# Edits to a nanobody directed at 2-dehydro-3-deoxy-D-gluconate 5-dehydrogenase

The target is 2-dehydro-3-deoxy-D-gluconate 5-dehydrogenase from Alphaproteobacteria.

Target sequence: MTYPAFDLTGKTALVTGGNSGIGLGMAEALARADADICIWGTNEQKNSLASEKLTRHGIKVLALQCDVAVETAVEDAFAKTLDALGQVDAWFCQCRCRRVGQVLR

Starting nanobody (VHH), numbered sequentially along the chain: QVQLVESGGGLVQAGGSLRLSCAASGFTISNAPSHWYRQAPGKEREWVAAIRPGGGSTHYADSVKGRFTISRDNAKNTVYLQMNSLKPEDTAVYYCNVFENHPYYYGTSYWGQGTQVTVSS

Predicted structure:
């Protein structure tokens, strides 16, 4: 049984922590629905690999290095996201907790 | 260097038609997601239409469906927006956006300078 296509063309989603794990899975699902994607992550290597996977869907992909614990970094990354992608329609916040108990907001 | 040059804007009466062009140089647009956006005075920029890479499908905002058509001519490296049955609420600066995705690098967004479309009643 097939589902009707879920079409998010013209929508832009921002996924924090979208360079790996659950965040990347979410970003890929949104990209399959043709949403444009911005991911924020601290690891540039993971950002690059995630971007390569996401671009296969033929949508706009922006990956930015951003530590979401730093307010000025967040403000700068959001401005860059808006400038590059034109709009942000949904923001998916993926807080990444370290194994040693640190909590990213 | 990459340049996008929009043209084809102007003043038109309600019910009229215009064709916008976005000519790209320094970059081959056939594999690039391409979009038109518009911004009316005092309003946020809004998405209008998209064309996917390759022989790509076209998509439209509800406010323009059935009236506007996005297309791409790969030989001319140009994206078009055919605008029919224009209404005064279509008055805006129209921007072409072409996005260059890169393997292993962050993507690069290119915007044109904008072309004014004014629809008089």
């Amino acid at each position: 049984m097939t589902y009707p296509a879920f079409d998010l063309t013209g929508k832009t989603a921002l996924v924090t922590g979208g360079n790996s794990g659950i965040g990347l899975g979410m970003a890929e699902a949104l990209a399959r629905a043709d949403a444009d994607i911005c991911i924020w992550g601290t690891n540039e290597q993971k950002n690059s690999l995630a971007s390569e996977k996401l671009t296969r869907h033929g949508i706009k992909v922006l990956a930015l290095q951003c530590d979401v614990a730093v307010e000025t970094a967040v403000e700068d990354a959001f401005a860059k996201t808006l400038d590059a992608l034109g709009q942000v329609d949904a923001w998916f916040c993926q807080c990444r907790c370290r194994r040693v108990g640190q909590v990213l907001r | 260097q990459v340049q996008l040059v929009e043209s084809g804007g102007g003043l038109v009466q309600a019910g009229g038609s215009l064709r916008l062009s976005c000519a790209a140089s320094g970059f081959t647009i056939s594999n690039a997601p391409s979009h038109w956006y518009r911004q009316a005075p005092g309003k946020e920029r809004e998405w209008v239409a998209a064309i996917r890479p390759g022989g790509g499908s076209t998509h439209y905002a509800d406010s323009v469906k059935g009236r506007f058509t996005i297309s791409r001519d790969n030989a001319k490296n140009t994206v078009y927006l055919q605008m029919n049955s224009l209404k005064p609420e279509d008055t805006a600066v129209y921007y072409c956006n072409v996005f260059e995705n890169h393997p292993y690098y962050y993507g690069t967004s290119y915007w044109g300078q904008g072309t004014q479309v004014t629809v008089s009643s």

Everything said here about binding, structures and outcomes alike, is computed rather than measured.

(1) The mutant Y106->P + S109->D comes out far behind the starting design, the first baseline, in the prediction. In the binder's CDR3 loop, Y106 rests against target A63, while S109 lies against target A84 and hydrogen-bonds to its backbone. The mutant cannot be placed reliably on the target. Proline may distort the loop, and aspartate cannot donate a hydrogen bond as serine does, but their effects are not separated.

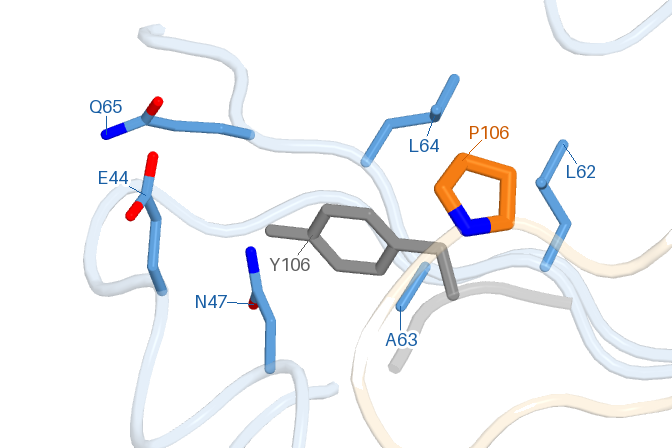
Y106->P near target L62, A63 and L64, with the old side chain gray, the new one orange and target residues blue. Throughout, dashed lines are the polar contacts of just the one model drawn; a bond that most other predictions lack is treated as absent in the text.

(2) With Y106->D alone, predicted binding is weaker. A short, charged side chain replaces the ring that covers target A63, and no dependable binding arrangement emerges. Losing that nonpolar contact may be costly in this sequence context. The baseline stays as it is.

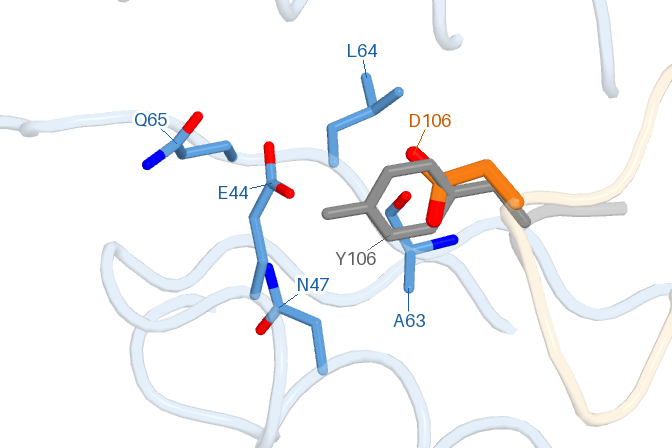
Y106->D laid onto the baseline pose, near target A63, L64 and Q65.

(3) G107->A makes the nanobody much less likely to bind, by the model. This CDR3 glycine only grazes target V61 and L62, yet adding a methyl group leaves the docking uncertain. Such light contacts do not explain the result; the loop may need a backbone shape that glycine adopts most easily.

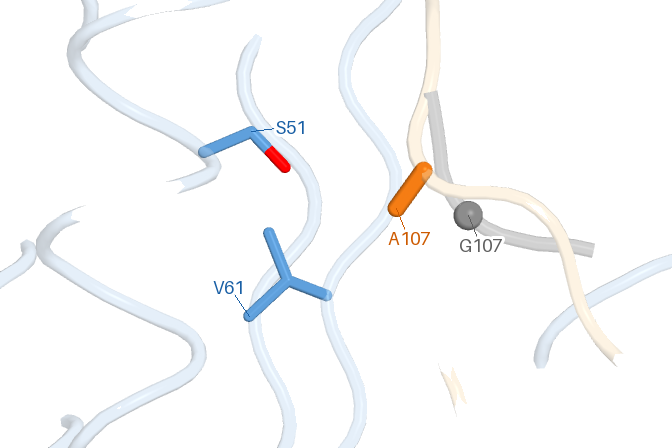
G107->A beside target S51 and V61.

(4) For F99->T + Y106->H, predicted binding is much weaker. F99 in CDR3 spreads its ring across target K60, V61, L62 and L85, and binder Y106 meets target A63. The mutant has no trustworthy placement. Threonine is probably too small to cover that largely nonpolar patch, although the more polar ring at 106 may also contribute.

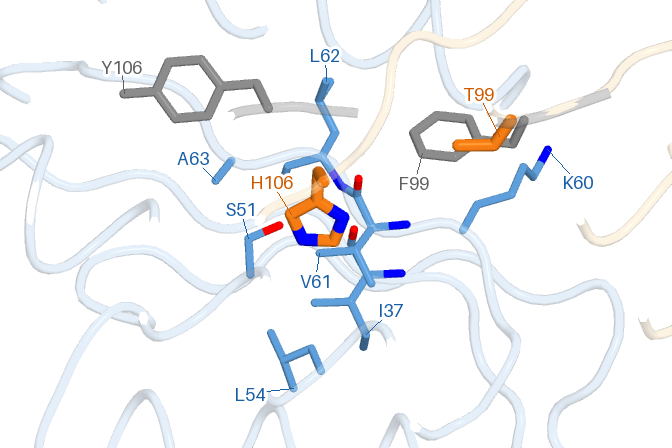
F99->T + Y106->H overlaid on the baseline pose, with target K60, V61, L62 and A63.

(5) N101->I + S109->Y falls far behind in the prediction. N101 in CDR3 sits against target T55 and hydrogen-bonds to the backbone of I59 and V61. An isoleucine side chain cannot make those bonds, and tyrosine would hold its hydroxyl much farther out than the serine that bonds to target A84. Either edit could explain why no convincing complex forms.

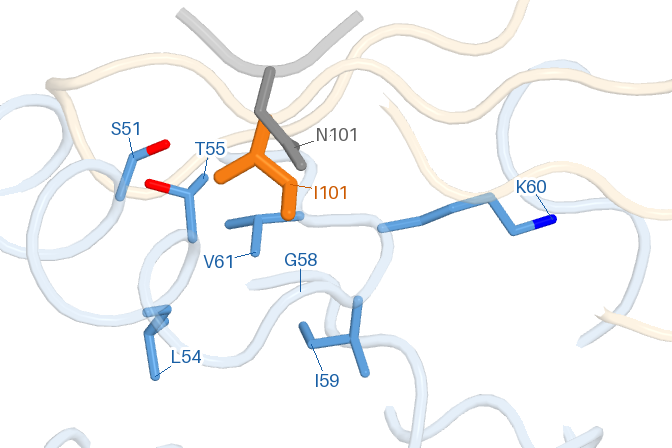
N101->I laid onto the baseline pose, among target T55, I59 and V61.

(6) R52->K + Y105->D comes out ahead in the prediction. In CDR2, R52 forms a salt bridge with target D34 and a hydrogen bond to the backbone of target H57; lysine keeps the positive charge but here simply rests against D34. CDR3 position 105 only brushes target S48 and S51, before and after. Nearby, binder P103 gains packing and a backbone-to-backbone hydrogen bond with target E52, suggesting that the loop settles better against this helix. Neither edit can be credited alone, and both enter the baseline.

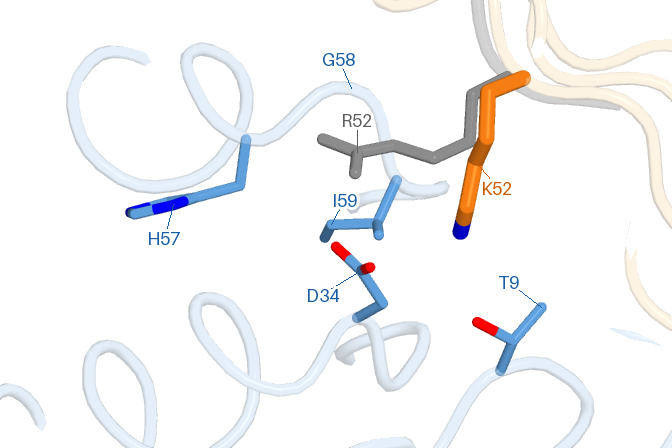
R52->K near target D34, H57 and G58.

(7) Predicted binding is much weaker with N101->M than with the new baseline, and the binder's position becomes uncertain. Methionine could in principle still touch target T55, but it lacks the amide that bonds to the backbone of target I59 and V61. This single edit suggests that those polar contacts matter, consistent with mutant 5.

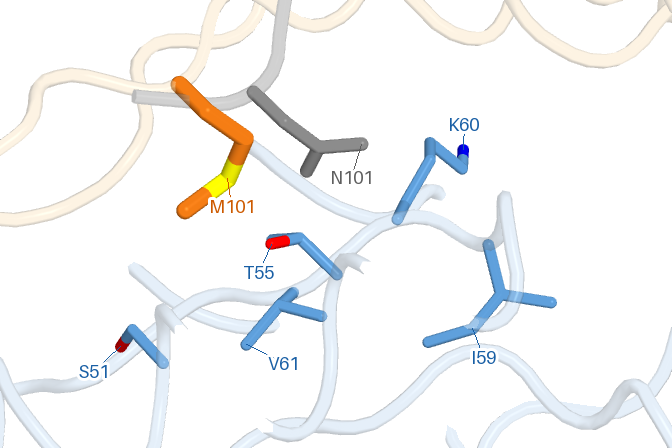
N101->M beside target T55, I59 and V61.

(8) Y104->R leaves predicted binding about unchanged. Either residue at this CDR3 position lies against target E52 and hydrogen-bonds through its own backbone to target S48. Arginine adds a salt bridge with E52, whose benefit may be offset by the cost of drawing charged groups out of water. The edit is not carried forward.

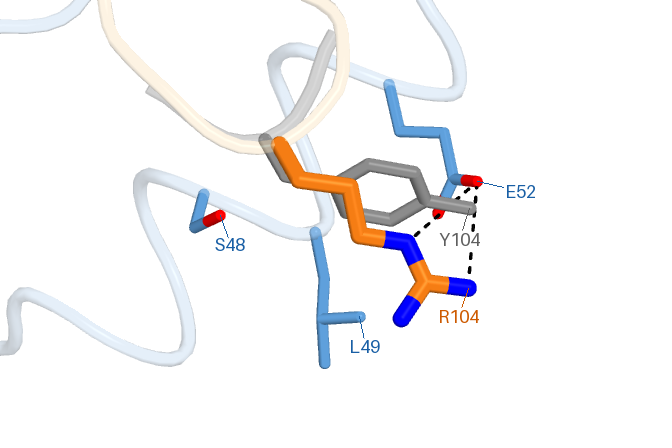
Y104->R with target S48, L49 and E52.

(9) By the model, A50->F + Y104->R is much less likely to bind. A50 in CDR2 is only just in contact with target T9, while binder Y104 meets target S48 and E52. The mutant yields no reliable arrangement. Because Y104->R alone is neutral, the phenylalanine is the likely cause, perhaps because its ring crowds a space suited to alanine.

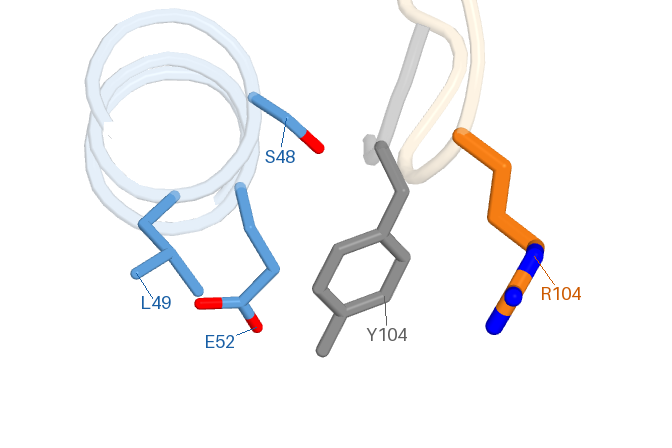
Y104->R overlaid on the baseline pose, near target S48, L49 and E52.

(10) S109->H lands far behind the baseline in the prediction. Serine fits closely against target A84 and bonds to its backbone, whereas the histidine mutant cannot be docked with confidence. Histidine can also form hydrogen bonds, so the difficulty probably lies in its size and geometry at the end of this target helix.

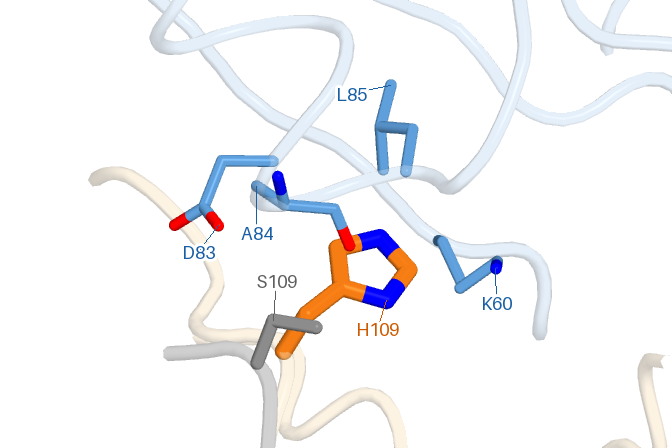
S109->H laid onto the baseline pose, beside target D83, A84 and L85.

(11) With P53->T + D105->I, predicted binding is much weaker. P53 in CDR2 leans on target G58, and binder D105 skims target S48 and S51. The mutant's contacts cannot be assigned reliably. Removing proline may loosen CDR2, and isoleucine may be unfavorable at the interface edge, but neither possibility is tested alone.

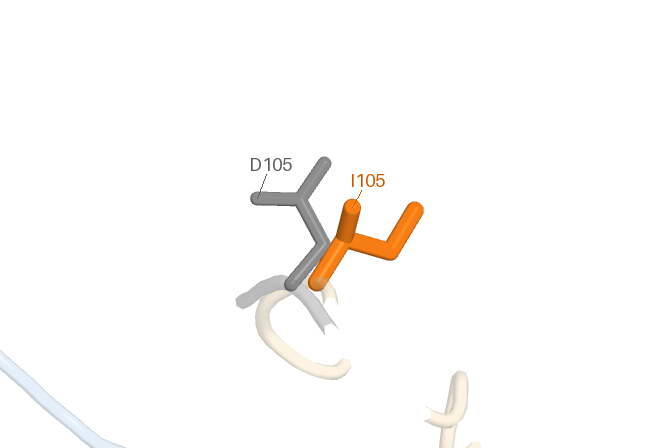
D105->I, with no target residue close enough to be drawn.

(12) Y106->D, now made on the baseline carrying K52 and D105, is more likely to bind, by the model. Tyrosine packs against target A63 and L64, whereas aspartate makes only glancing contact with L62, A63 and L64. Binder W47 also loses a backbone hydrogen bond to target Q87, so the contacts do not explain the gain. The contrast with mutant 2 shows that an edit's effect can depend on the rest of the sequence. D106 joins the baseline.

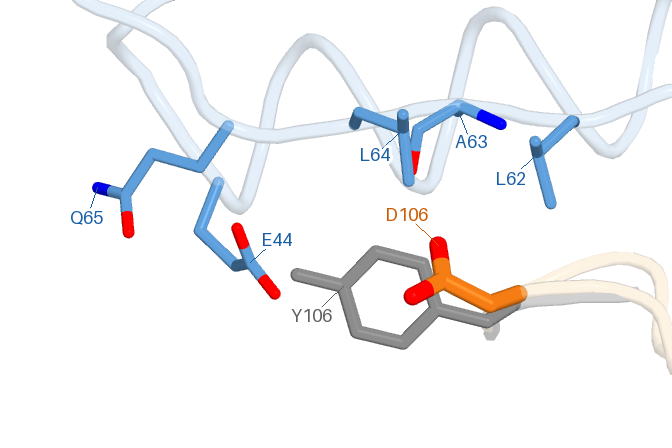
Y106->D alongside target L62, A63 and L64.

(13) G107->Y comes out behind in the prediction. Where glycine scarcely reaches target V61 and L62, tyrosine packs against L62 and A84, and binder D105 gains contact with target S48. However, binder P33 loses its packing against target I59 and K60, and binder N101 loses its bond to the I59 backbone. The ring seems to shift the binder at the expense of existing contacts. Since the smaller alanine also does poorly, glycine's flexibility may matter more than size alone.

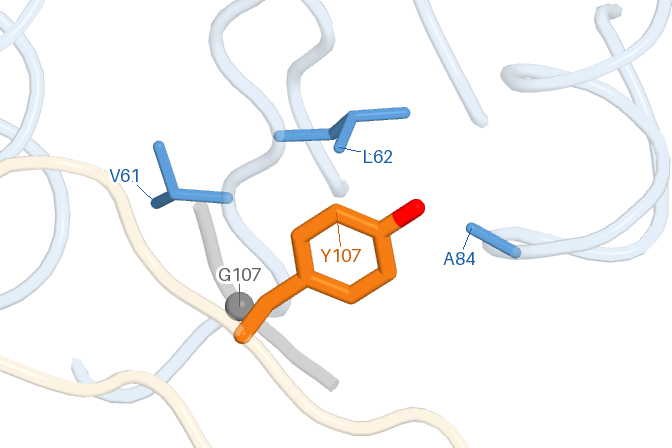
G107->Y near target V61, L62 and A84.

(14) The model rates N97->D + S109->T much less likely to bind. N97 in CDR3 hydrogen-bonds to target K60, and binder S109 to the backbone of target A84. Both edits look mild, since aspartate could pair with lysine and threonine keeps a hydroxyl, yet no well-defined complex results. The added charge or the added methyl group may disturb a close fit.

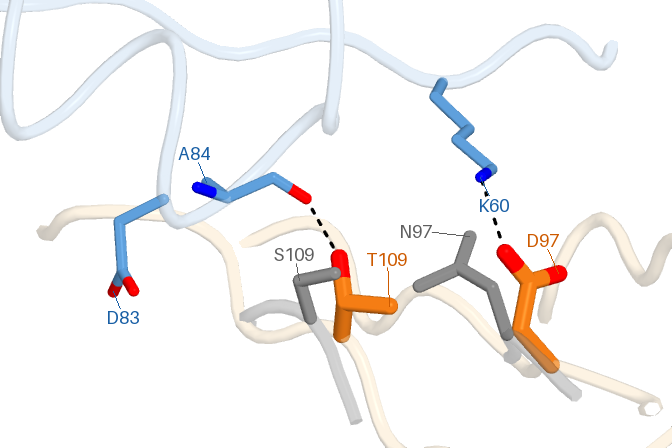
N97->D + S109->T with target K60, D83 and A84.

(15) P33->H + S109->R gives much weaker predicted binding. P33 in CDR1 sits against target I59 and K60, and binder S109 against target A84; the mutant's placement is unresolved. A long arginine at 109 fits the pattern of poor results whenever serine is replaced, so little can be concluded about histidine at 33.

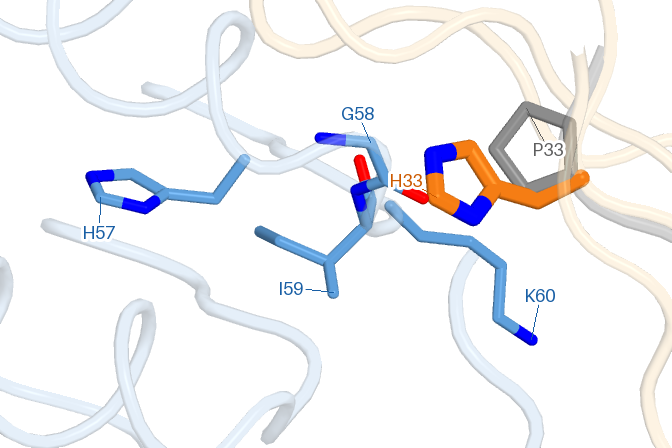
P33->H overlaid on the baseline pose, near target G58, I59 and K60.

(16) In the prediction, F99->L + Y104->F trails the baseline by a wide margin. Binder F99 covers target K60, V61 and L85, and Y104 meets target S48 and E52, but the mutant finds no secure position. Phenylalanine at 104 should be able to keep both the ring contact and the backbone bond. Loss of the flat ring at 99 is therefore the likelier cause, though it is not isolated.

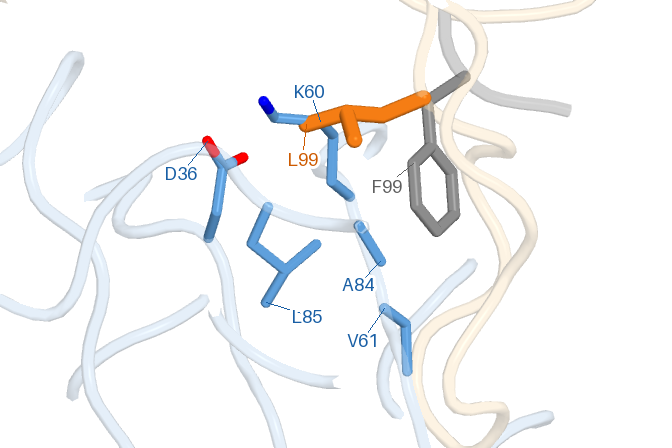
F99->L laid onto the baseline pose, among target K60, V61 and L85.

(17) With P33->Y + H35->D, predicted binding is stronger. In CDR1, Y33 keeps proline's packing against target I59 and K60, extends it to G58, and hydrogen-bonds to the backbone of G58 and I59. Binder D35 forms a salt bridge with target K60, which histidine only rests against. Binder K52 gains a bond to the target G58 backbone but loses packing against target D34. In the framework, Y37 loses its bond to target K60, and W47 its packing against target T9. The new polar contacts plausibly outweigh these losses, although the edits' shares are unknown. Both are kept.

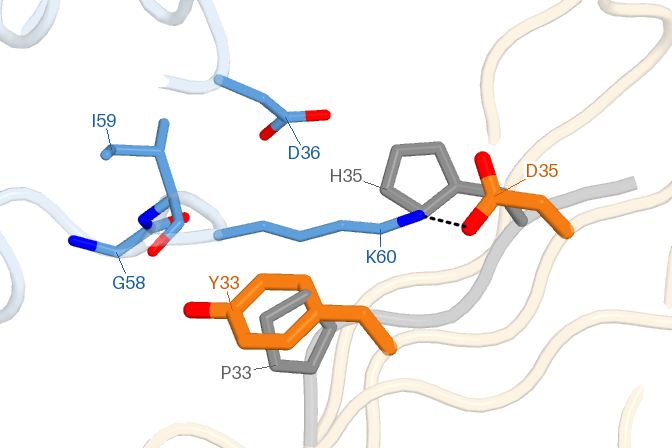
P33->Y + H35->D beside target G58, I59 and K60.

The best design overall is mutant 17, which carries P33->Y + H35->D + R52->K + Y105->D + Y106->D. It comes out far ahead of the starting design in the prediction, and its modelled interface is moderately confident.

Final sequence: QVQLVESGGGLVQAGGSLRLSCAASGFTISNAYSDWYRQAPGKEREWVAAIKPGGGSTHYADSVKGRFTISRDNAKNTVYLQMNSLKPEDTAVYYCNVFENHPYDDGTSYWGQGTQVTVSS

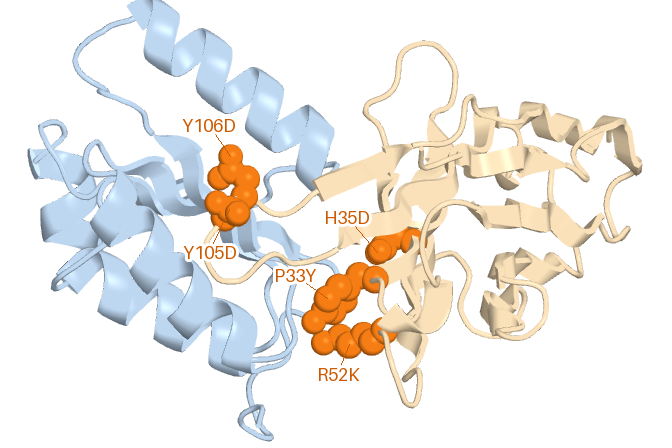
The whole final complex, with the target pale blue, the binder pale orange and the side chains that differ from the start as orange spheres.

The predictions favor a binder that surrounds target K60 and hydrogen-bonds to the exposed backbone nearby. Around that lysine, they favor tyrosine at binder position 33 together with an acid at 35, a neutral amide at 97 and an aromatic ring at 99. Short polar side chains suit the backbone contacts, with asparagine at 101 for target I59 and V61, and serine at 109 for target A84. Framework residues Y37, R45 and W111 bond to the target backbone between L82 and G86, though none is varied. A basic residue at 52 faces target D34, while binder P103 and Y104 meet the target helix from S48 to E52, where arginine at 104 serves about equally well.

The predictions disfavor nonpolar replacements at 101, larger side chains at 109 and loss of glycine at 107. On the less direct evidence of paired edits, they also disfavor bulk at 50 and smaller side chains at 99. Aspartate is accepted at the lightly contacting positions 105 and 106, but at 106 it helps only once K52 and D105 are present. An added contact does not by itself strengthen predicted binding, especially when it displaces existing ones.